The target was a bacterial biotin/lipoyl-binding carrier protein.

Target sequence: MTEVKAELVGNVWKITAKPGDQVAEDDVLMILESMKMEIPVTAPRAGRVSEIRVKETEVVKEGQVLVVLE

Starting antibody Fv, numbered sequentially along each chain: VH: QVQLQQSGPRLVRPSQTLSLTCAISGDSITNGFYRWSWIRQSPSRGLEWLGRTGVGFTRRNDYAVSVKSRITVNPDTSRNQFTLQLNSVTPEDTALYYCARDRLAVYPGGSSYFDYWGQGTLVTVSS VL: QSALTQPASVSGSPGQSITISCTGTSSFDEIYFRVNWYQQHPDKAPKVLLYENSKRASGVSSRFSGSKSGNTASLTISGLQAEDQADYHCSSRLNDSEYVFGGGTKLTVL

A model of the two together, with the target as the first chain:
């Protein structure tokens, strides 16, 4: 299991992945907005998305788990 | 409007290091939706992807297995450019070298692809 | 040796339709086999035509279409024109970190 964590404070602008999706390394899982910038959160490895732990519009903190891959 | 401009020497001696630079205009090397790749082309092997770098919050470098022991791709955010270093070259490294912007896939069903390419640099490795 | 196989050459006359194949080895995982197509004229860099098997890049004519069935992708050029004479390359992700290109297909317009 791999936890995909936020690397900065931001709000969740758009979640592009969903539970059950098979993703490849570097696929975009969601987009954060911080300081007027869109920042993609990408898969660190291939895997199946088991959980999305955040919702669109939610503010996230650095280190917060966003997605779980199995 | 995005342009990739290559520079670097066209002749390299065997055992030396091949070094090339790709300058980016119309986009930022820190744009997280893209990675920045080097690709080469020769008559005998066609197009070969060599490696890539990305800058921003999710840094990563990936290299082709065939060159992994000899290659480095480095970003230079201050100059908005990235470089290729290929160590210990042989005549088999003679090729036309390209830099390219690598667009990331967005799920479901997406693919990554090279949407902008540099002009190419023919590098000859010979004594 | 290449994980993607293309015919070395194809030819056609103006106005005809032609198809170029790109076949992956059985070792490709379906998650990775998503084919892109590039056109390359002599002394020019490749230019992306299609991505995700069939989606046209911006500004690409609808004469270019693509499909995939199993481990074989196809590029079809309809209404063949003289300027279509070029090399055509397919590519796909090979694994978690690598990309591969097919060997390329030289299209001659007679």
């Amino acid at each position: 299991m791999t936890e995909v964590k936020a690397e900065l404070v931001g709000n969740v602008w758009k979640i592009t992945a969903k539970p059950g999706d098979q993703v490849a390394e570097d696929d975009v899982l969601m987009i954060l907005e911080s300081m007027k910038m869109e920042i993609p959160v990408t898969a660190p490895r291939a895997g199946r998305v088991s959980e999305i732990r955040v919702k669109e519009t939610e503010v996230v903190k650095e280190g917060q788990v966003l997605v779980v891959l199995e | 409007q995005v342009q990739l401009q290559q520079s670097g020497p066209r002749l390299v001696r065997p055992s030396q290091t091949l070094s090339l630079t790709c300058a980016i205009s119309g986009d930022s090397i820190t744009n997280g939706f893209y990675r920045w790749s080097w690709i080469r082309q020769s008559p005998s092997r066609g197009l070969e992807w060599l490696g890539r770098t990305g800058v921003g919050f999710t840094r990563r470098n990936d290299y082709a297995v065939s060159v992994k022991s000899r290659i480095t791709v480095n970003p230079d955010t201050s100059r908005n450019q990235f470089t290729l270093q290929l160590n210990s070259v042989t005549p088999e490294d003679t090729a036309l070298y390209y830099c390219a912007r690598d667009r990331l896939a967005v799920y479901p069903g997406g693919s990554s692809y090279f949407d902008y390419w540099g002009q190419g640099t023919l590098v000859t490795v010979s004594s | 040796q290449s994980a993607l196989t293309q015919p070395a050459s194809v030819s056609g006359s103006p106005g005809q339709s032609i198809t170029i194949s790109c076949t992956g080895t059985s070792s490709f995982d379906e998650i990775y086999f998503r084919v892109n197509w590039y056109q390359q004229h002599p002394d020019k860099a490749p230019k992306v035509l299609l991505y995700e098997n069939s989606k046209r890049a911006s500004g690409v004519s609808s004469r270019f279409s693509g499909s995939k069935s199993g481990n074989t992708a196809s590029l079809t050029i309809s209404g063949l024109q003289a300027e279509d004479q070029a090399d055509y390359h397919c590519s796909s992700r090979l694994n978690d970190s690598e990309y591969v290109f097919g060997g390329g297909t030289k299209l001659t317009v007679l």

All structures and binding effects described here were predicted by computation, not measured in a laboratory.

## Candidate 1: heavy-chain 106

Mutating heavy-chain Val106 to Leu had a strongly negative predicted effect. In CDR-H3, the valine had rested against target Thr16 and Val28, whereas the leucine variant could not be placed reliably on the target. The longer side chain may not have fitted the loop as it was arranged in the starting design, which was retained.

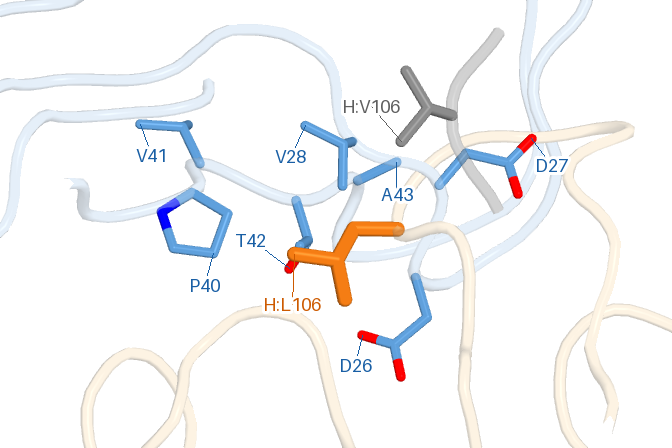
Heavy-chain Val106 (gray) to Leu (orange), overlaid on the earlier pose, with target residues including Asp26, Val28 and Pro40 in blue. Throughout, dashed lines are the polar contacts of just the one model drawn; some don't hold up in repeat predictions, and the text doesn't count them.

## Candidate 2: heavy-chain 102

Heavy-chain Asp102 to Met was expected to help greatly, and it gave the best design so far. Neither residue made steady target contact from this CDR-H3 position, but contacts shifted elsewhere. Light-chain Arg93 gained packing against target Ala24, and light-chain Asp96 gained hydrogen bonds to the backbone of target Glu25 and Ala46. Heavy-chain Phe57 lost its packing with target Ile39, as did heavy-chain Arg60 with target Glu25 and Asp26. The benefit was probably indirect: methionine may have settled the loop, or removing a negative charge may have suited this acidic site.

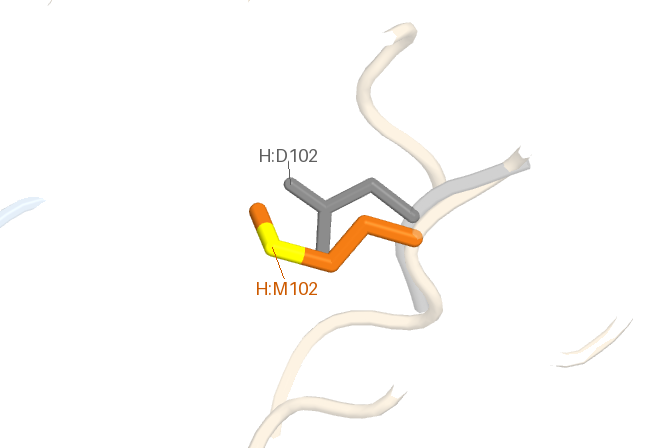
Heavy-chain Asp102 to Met, with no target residue near enough to draw.

## Candidate 3: light-chain 93

For light-chain Arg93 to Tyr, the predicted effect was sharply negative. This CDR-L3 arginine had lain against target Ala24 and hydrogen-bonded to the backbone of target Glu25. No dependable pose emerged with tyrosine, whose rigid, neutral ring probably could not replace a flexible, positive donor beside acidic residues.

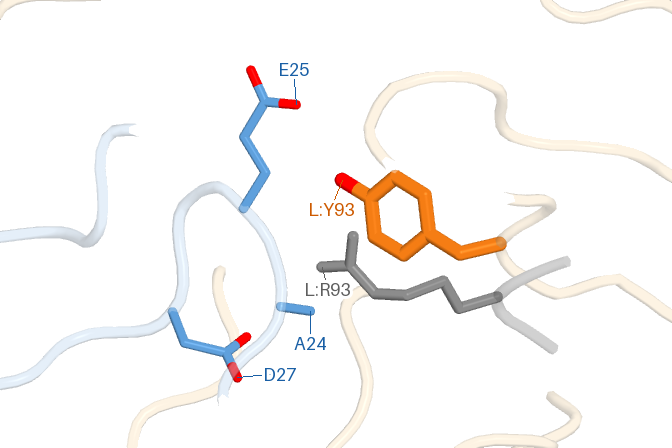
Light-chain Arg93 to Tyr beside target Ala24, Glu25 and Asp27.

## Candidate 4: light-chain 96

Changing light-chain Asp96 to Tyr was expected to hurt. Despite sitting near the like charge of target Glu25, the CDR-L3 aspartate had packed against that residue and target Ala46 and hydrogen-bonded to both backbones. The variant bound in a different modelled pose, with tyrosine against target Ile31, Glu38 and Pro40. That packing apparently did not make up for the lost arrangement.

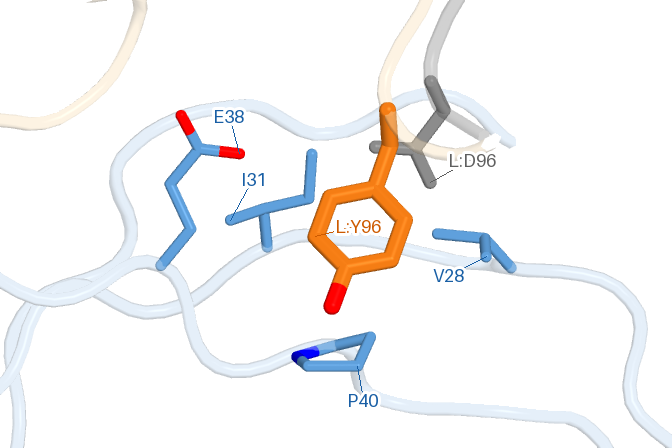
Light-chain Asp96 to Tyr, with the old binder overlaid on the new pose near target Val28, Ile31, Glu38 and Pro40.

## Candidate 5: heavy-chain 105

Heavy-chain Ala105 to Gly carried a large negative predicted effect. The CDR-H3 alanine had shared a backbone-to-backbone hydrogen bond with target Val28, and the variant had no well-defined placement. Glycine can form the same bond, so its extra flexibility or missing methyl group was the likelier cause.

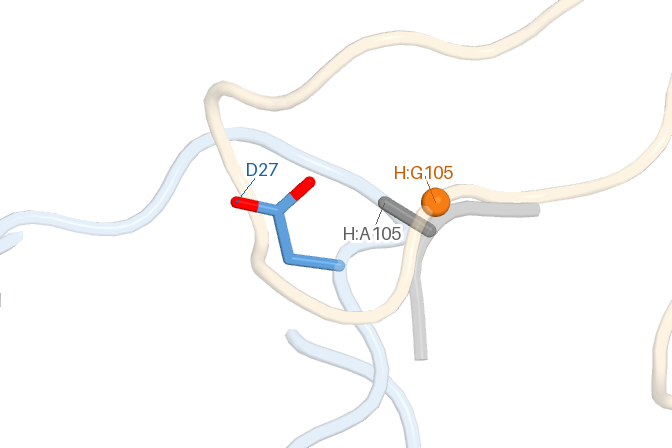
Heavy-chain Ala105 to Gly, overlaid on the earlier pose beside target Asp27.

## Candidate 6: heavy-chain 52

The mutation of heavy-chain Arg52 to Thr was expected to hurt badly. From CDR-H2, arginine had packed against target Asp26 and formed a salt bridge with it. Threonine is too short and lacks the charge for that pairing, which may explain why the modelled complex became uncertain.

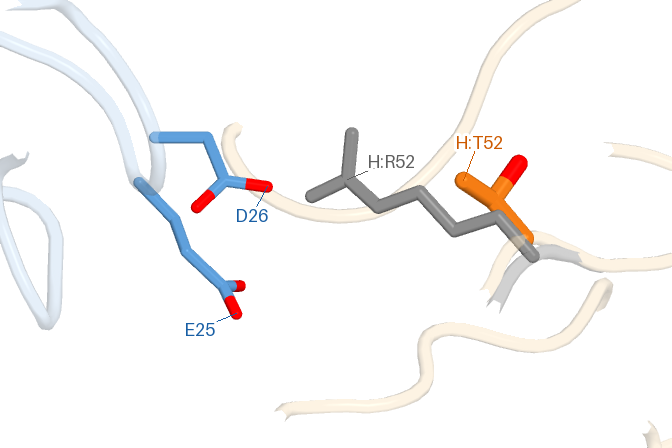
Heavy-chain Arg52 to Thr on the earlier pose, with target Glu25 and Asp26.

## Candidate 7: heavy-chain 59

With heavy-chain Arg59 to Trp, also in CDR-H2, the predicted effect was strongly negative. The arginine had made no consistent target contact, yet the variant lacked a reliable pose. Lost contacts did not explain this, although added bulk or reduced positive charge may have contributed.

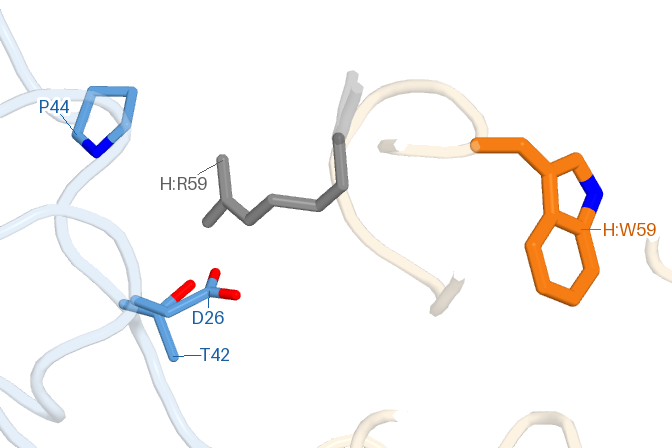
Heavy-chain Arg59 to Trp on the earlier pose, with target Asp26, Thr42 and Pro44.

## Candidate 8: heavy-chain 52

Heavy-chain Arg52 to Tyr was expected to hurt severely. Tyrosine offered more bulk than threonine but likewise could not form the salt bridge to target Asp26, and the binding mode was again unresolved. Together, the two mutations suggested that this position needed a positive charge with reach.

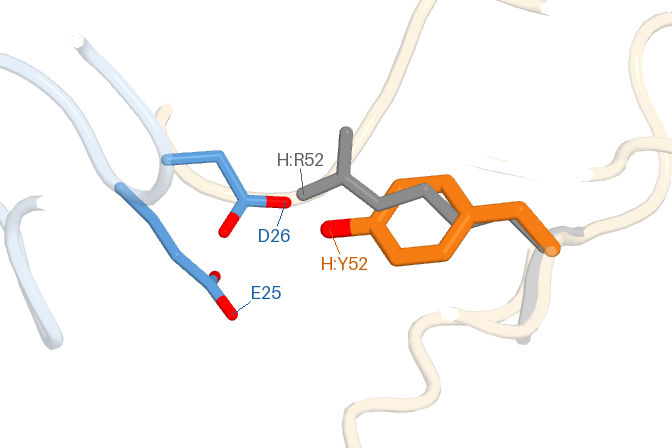
Heavy-chain Arg52 to Tyr, overlaid on the earlier pose near target Glu25 and Asp26.

## Candidate 9: heavy-chain 59

The predicted effect of heavy-chain Arg59 to Leu was negative, though less so than with tryptophan. Neither arginine nor leucine touched the target consistently. Since both replacements removed a positive charge, longer-range attraction to the acidic surface was a plausible role for the arginine.

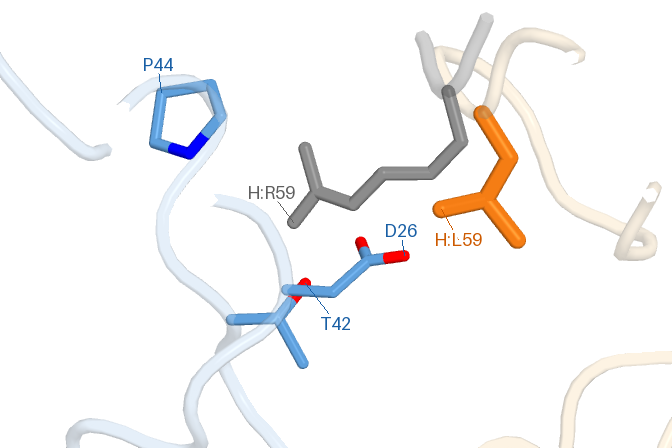
Heavy-chain Arg59 to Leu, shown with target Asp26, Thr42 and Pro44.

## Candidate 10: heavy-chain 108

Mutating heavy-chain Pro108 to Met was expected to hurt a great deal. Proline had nestled against target Asp21, while methionine left the antibody without a convincing position on the target. Because proline restricts the backbone, the mutation may have cost CDR-H3 its shape as well as a contact.

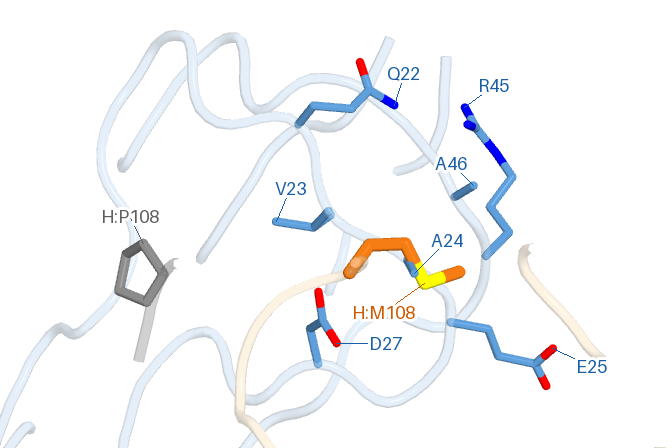
Heavy-chain Pro108 to Met on the earlier pose, with target residues including Gln22, Val23 and Ala24.

## Candidate 11: light-chain 96

Light-chain Asp96 to Ile had a strongly negative predicted effect. It removed the like charge near target Glu25, but an isoleucine side chain cannot hydrogen-bond to the backbone of target Glu25 or Ala46. No trustworthy pose resulted, suggesting that those bonds outweighed any repulsion.

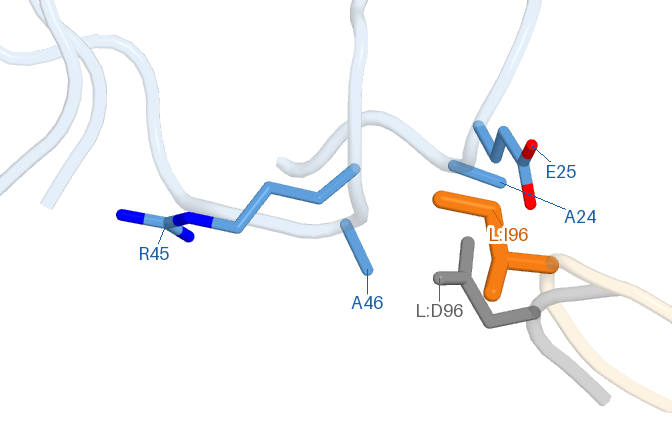
Light-chain Asp96 to Ile on the earlier pose, with target Ala24, Glu25, Arg45 and Ala46.

## Candidate 12: light-chain 96

Light-chain Asp96 to Leu was also expected to hurt greatly. Leucine is closer to aspartate in shape, yet the placement against target Glu25 and Ala46 was no longer reliably predicted. Taken with tyrosine and isoleucine, this pointed to a need for a compact polar group.

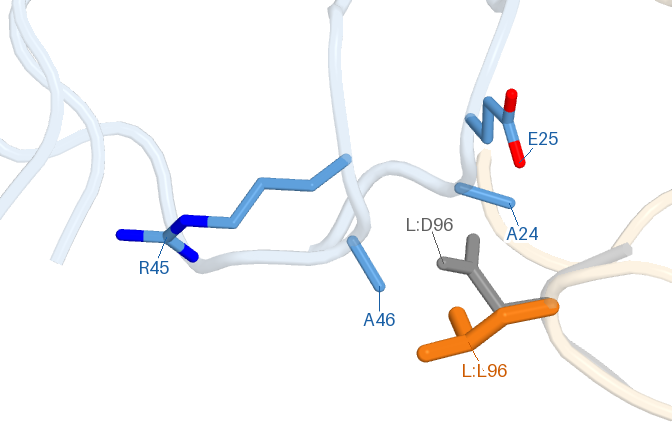
Light-chain Asp96 to Leu, overlaid on the earlier pose near target Ala24, Glu25, Arg45 and Ala46.

## Candidate 13: heavy-chain 106

Heavy-chain Val106 to Leu, now made alongside heavy-chain Met102, had a positive predicted effect and joined the best design so far. Leucine kept the backbone hydrogen bond to target Thr16 that valine made in this background, but lost the packing with target Val28, so the contacts did not explain the gain. The same mutation had fared far worse in candidate 1, and only heavy-chain position 102 differed. Methionine there may have changed how CDR-H3 accommodated the larger residue.

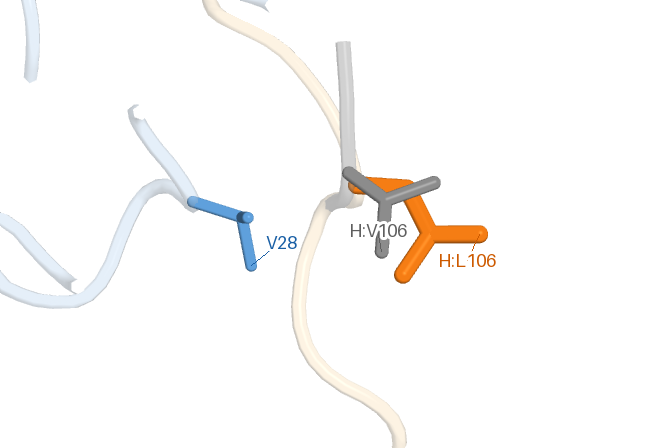
Heavy-chain Val106 to Leu beside target Val28.

## Candidate 14: heavy-chain 106

Changing heavy-chain Leu106 to Asn was expected to hurt badly, and leucine stayed. The modelled pose changed, the backbone hydrogen bond to target Thr16 disappeared, and asparagine only grazed target Lys36. The two side chains are similar in size, so hydrophobic character probably helped position this part of the loop.

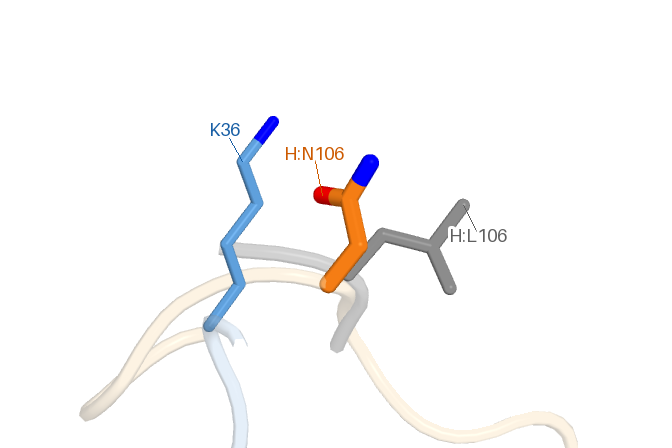
Heavy-chain Leu106 to Asn, with the old binder overlaid on the new pose near target Lys36.

## Candidate 15: heavy-chain 60

For heavy-chain Arg60 to Ala, the predicted effect was large and negative. This CDR-H2 arginine had both packed against target Glu25 and formed a salt bridge with it. Alanine lacks the length and charge for that role, a likely reason the variant found no clear pose.

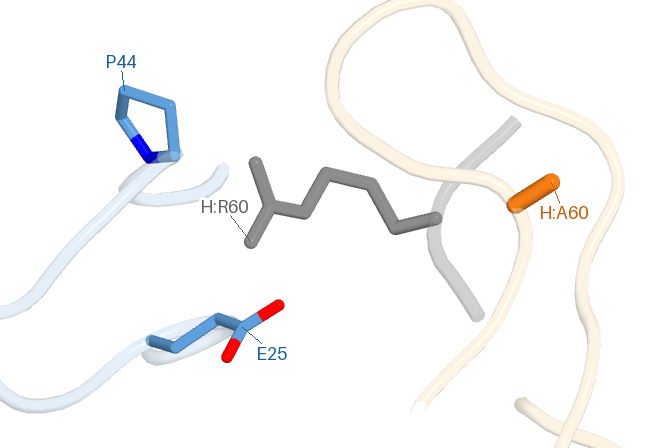
Heavy-chain Arg60 to Ala on the earlier pose, with target Glu25 and Pro44.

## Candidate 16: light-chain 28

Light-chain Phe28 to Ile was expected to help and was kept. Neither side chain made steady target contact, leaving the cause unclear. The smaller residue may have adjusted CDR-L1, where light-chain Ile31 and Tyr32 met target Gln22 and Ala24, respectively.

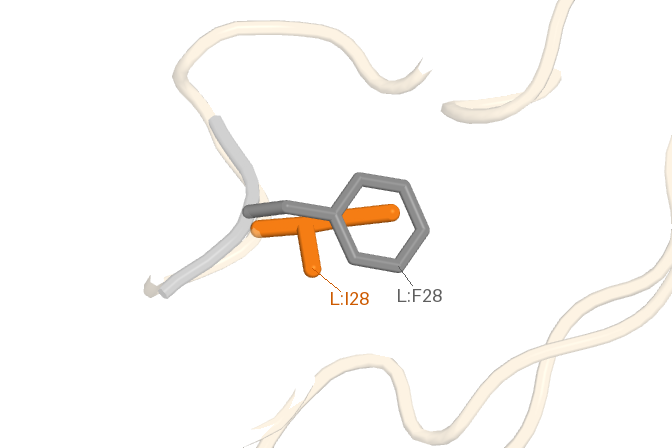
Light-chain Phe28 to Ile, with no target residue close enough to show.

## The resulting design

The best design overall was candidate 16, combining heavy-chain Asp102 to Met, heavy-chain Val106 to Leu and light-chain Phe28 to Ile. Their joint predicted effect was strongly positive relative to the start, and the interface was modelled with confidence.

Final sequence: VH: QVQLQQSGPRLVRPSQTLSLTCAISGDSITNGFYRWSWIRQSPSRGLEWLGRTGVGFTRRNDYAVSVKSRITVNPDTSRNQFTLQLNSVTPEDTALYYCARMRLALYPGGSSYFDYWGQGTLVTVSS VL: QSALTQPASVSGSPGQSITISCTGTSSIDEIYFRVNWYQQHPDKAPKVLLYENSKRASGVSSRFSGSKSGNTASLTISGLQAEDQADYHCSSRLNDSEYVFGGGTKLTVL

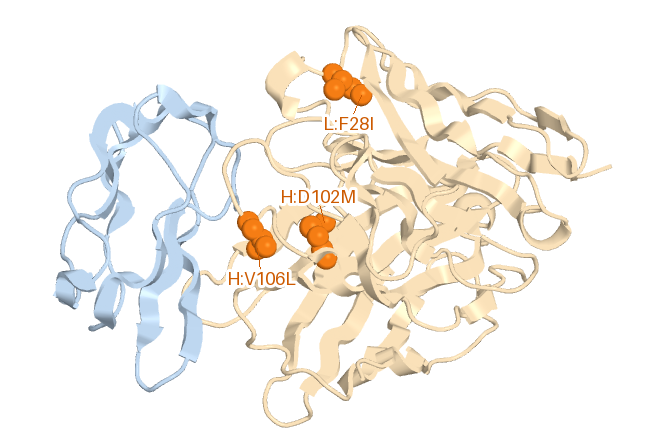
The final complex, with the target in pale blue, the binder in pale orange and side chains that differ from the start as orange spheres.

## What the predictions favored

The predictions favored long, positive side chains around target Glu25 and Asp26. Heavy-chain Arg35, Arg52 and Arg60 supplied salt bridges there, and light-chain Arg93 bonded to the target backbone. Light-chain position 96 was the exception, favoring aspartate, probably for its hydrogen bonds.

In CDR-H3, heavy-chain Ala105 and Leu106 made backbone hydrogen bonds to target Val28 and Thr16, while heavy-chain Pro108 lay against target Ala17, Asp21 and Val23. Two aromatics that were never varied added packing: heavy-chain Phe33 against target Ile31, Glu38 and Pro40, and heavy-chain Phe57 against target Glu7, Leu8 and Ile39. Away from direct contact, the predictions preferred heavy-chain Met102, heavy-chain Arg59 and light-chain Ile28.

The changes to avoid were neutral replacements for the tested arginines, hydrophobic or aromatic residues at light-chain 96, and heavy-chain Gly105, Asn106 or Met108. Heavy-chain Leu106 was favored only with heavy-chain Met102 in place, so the two were best carried forward together.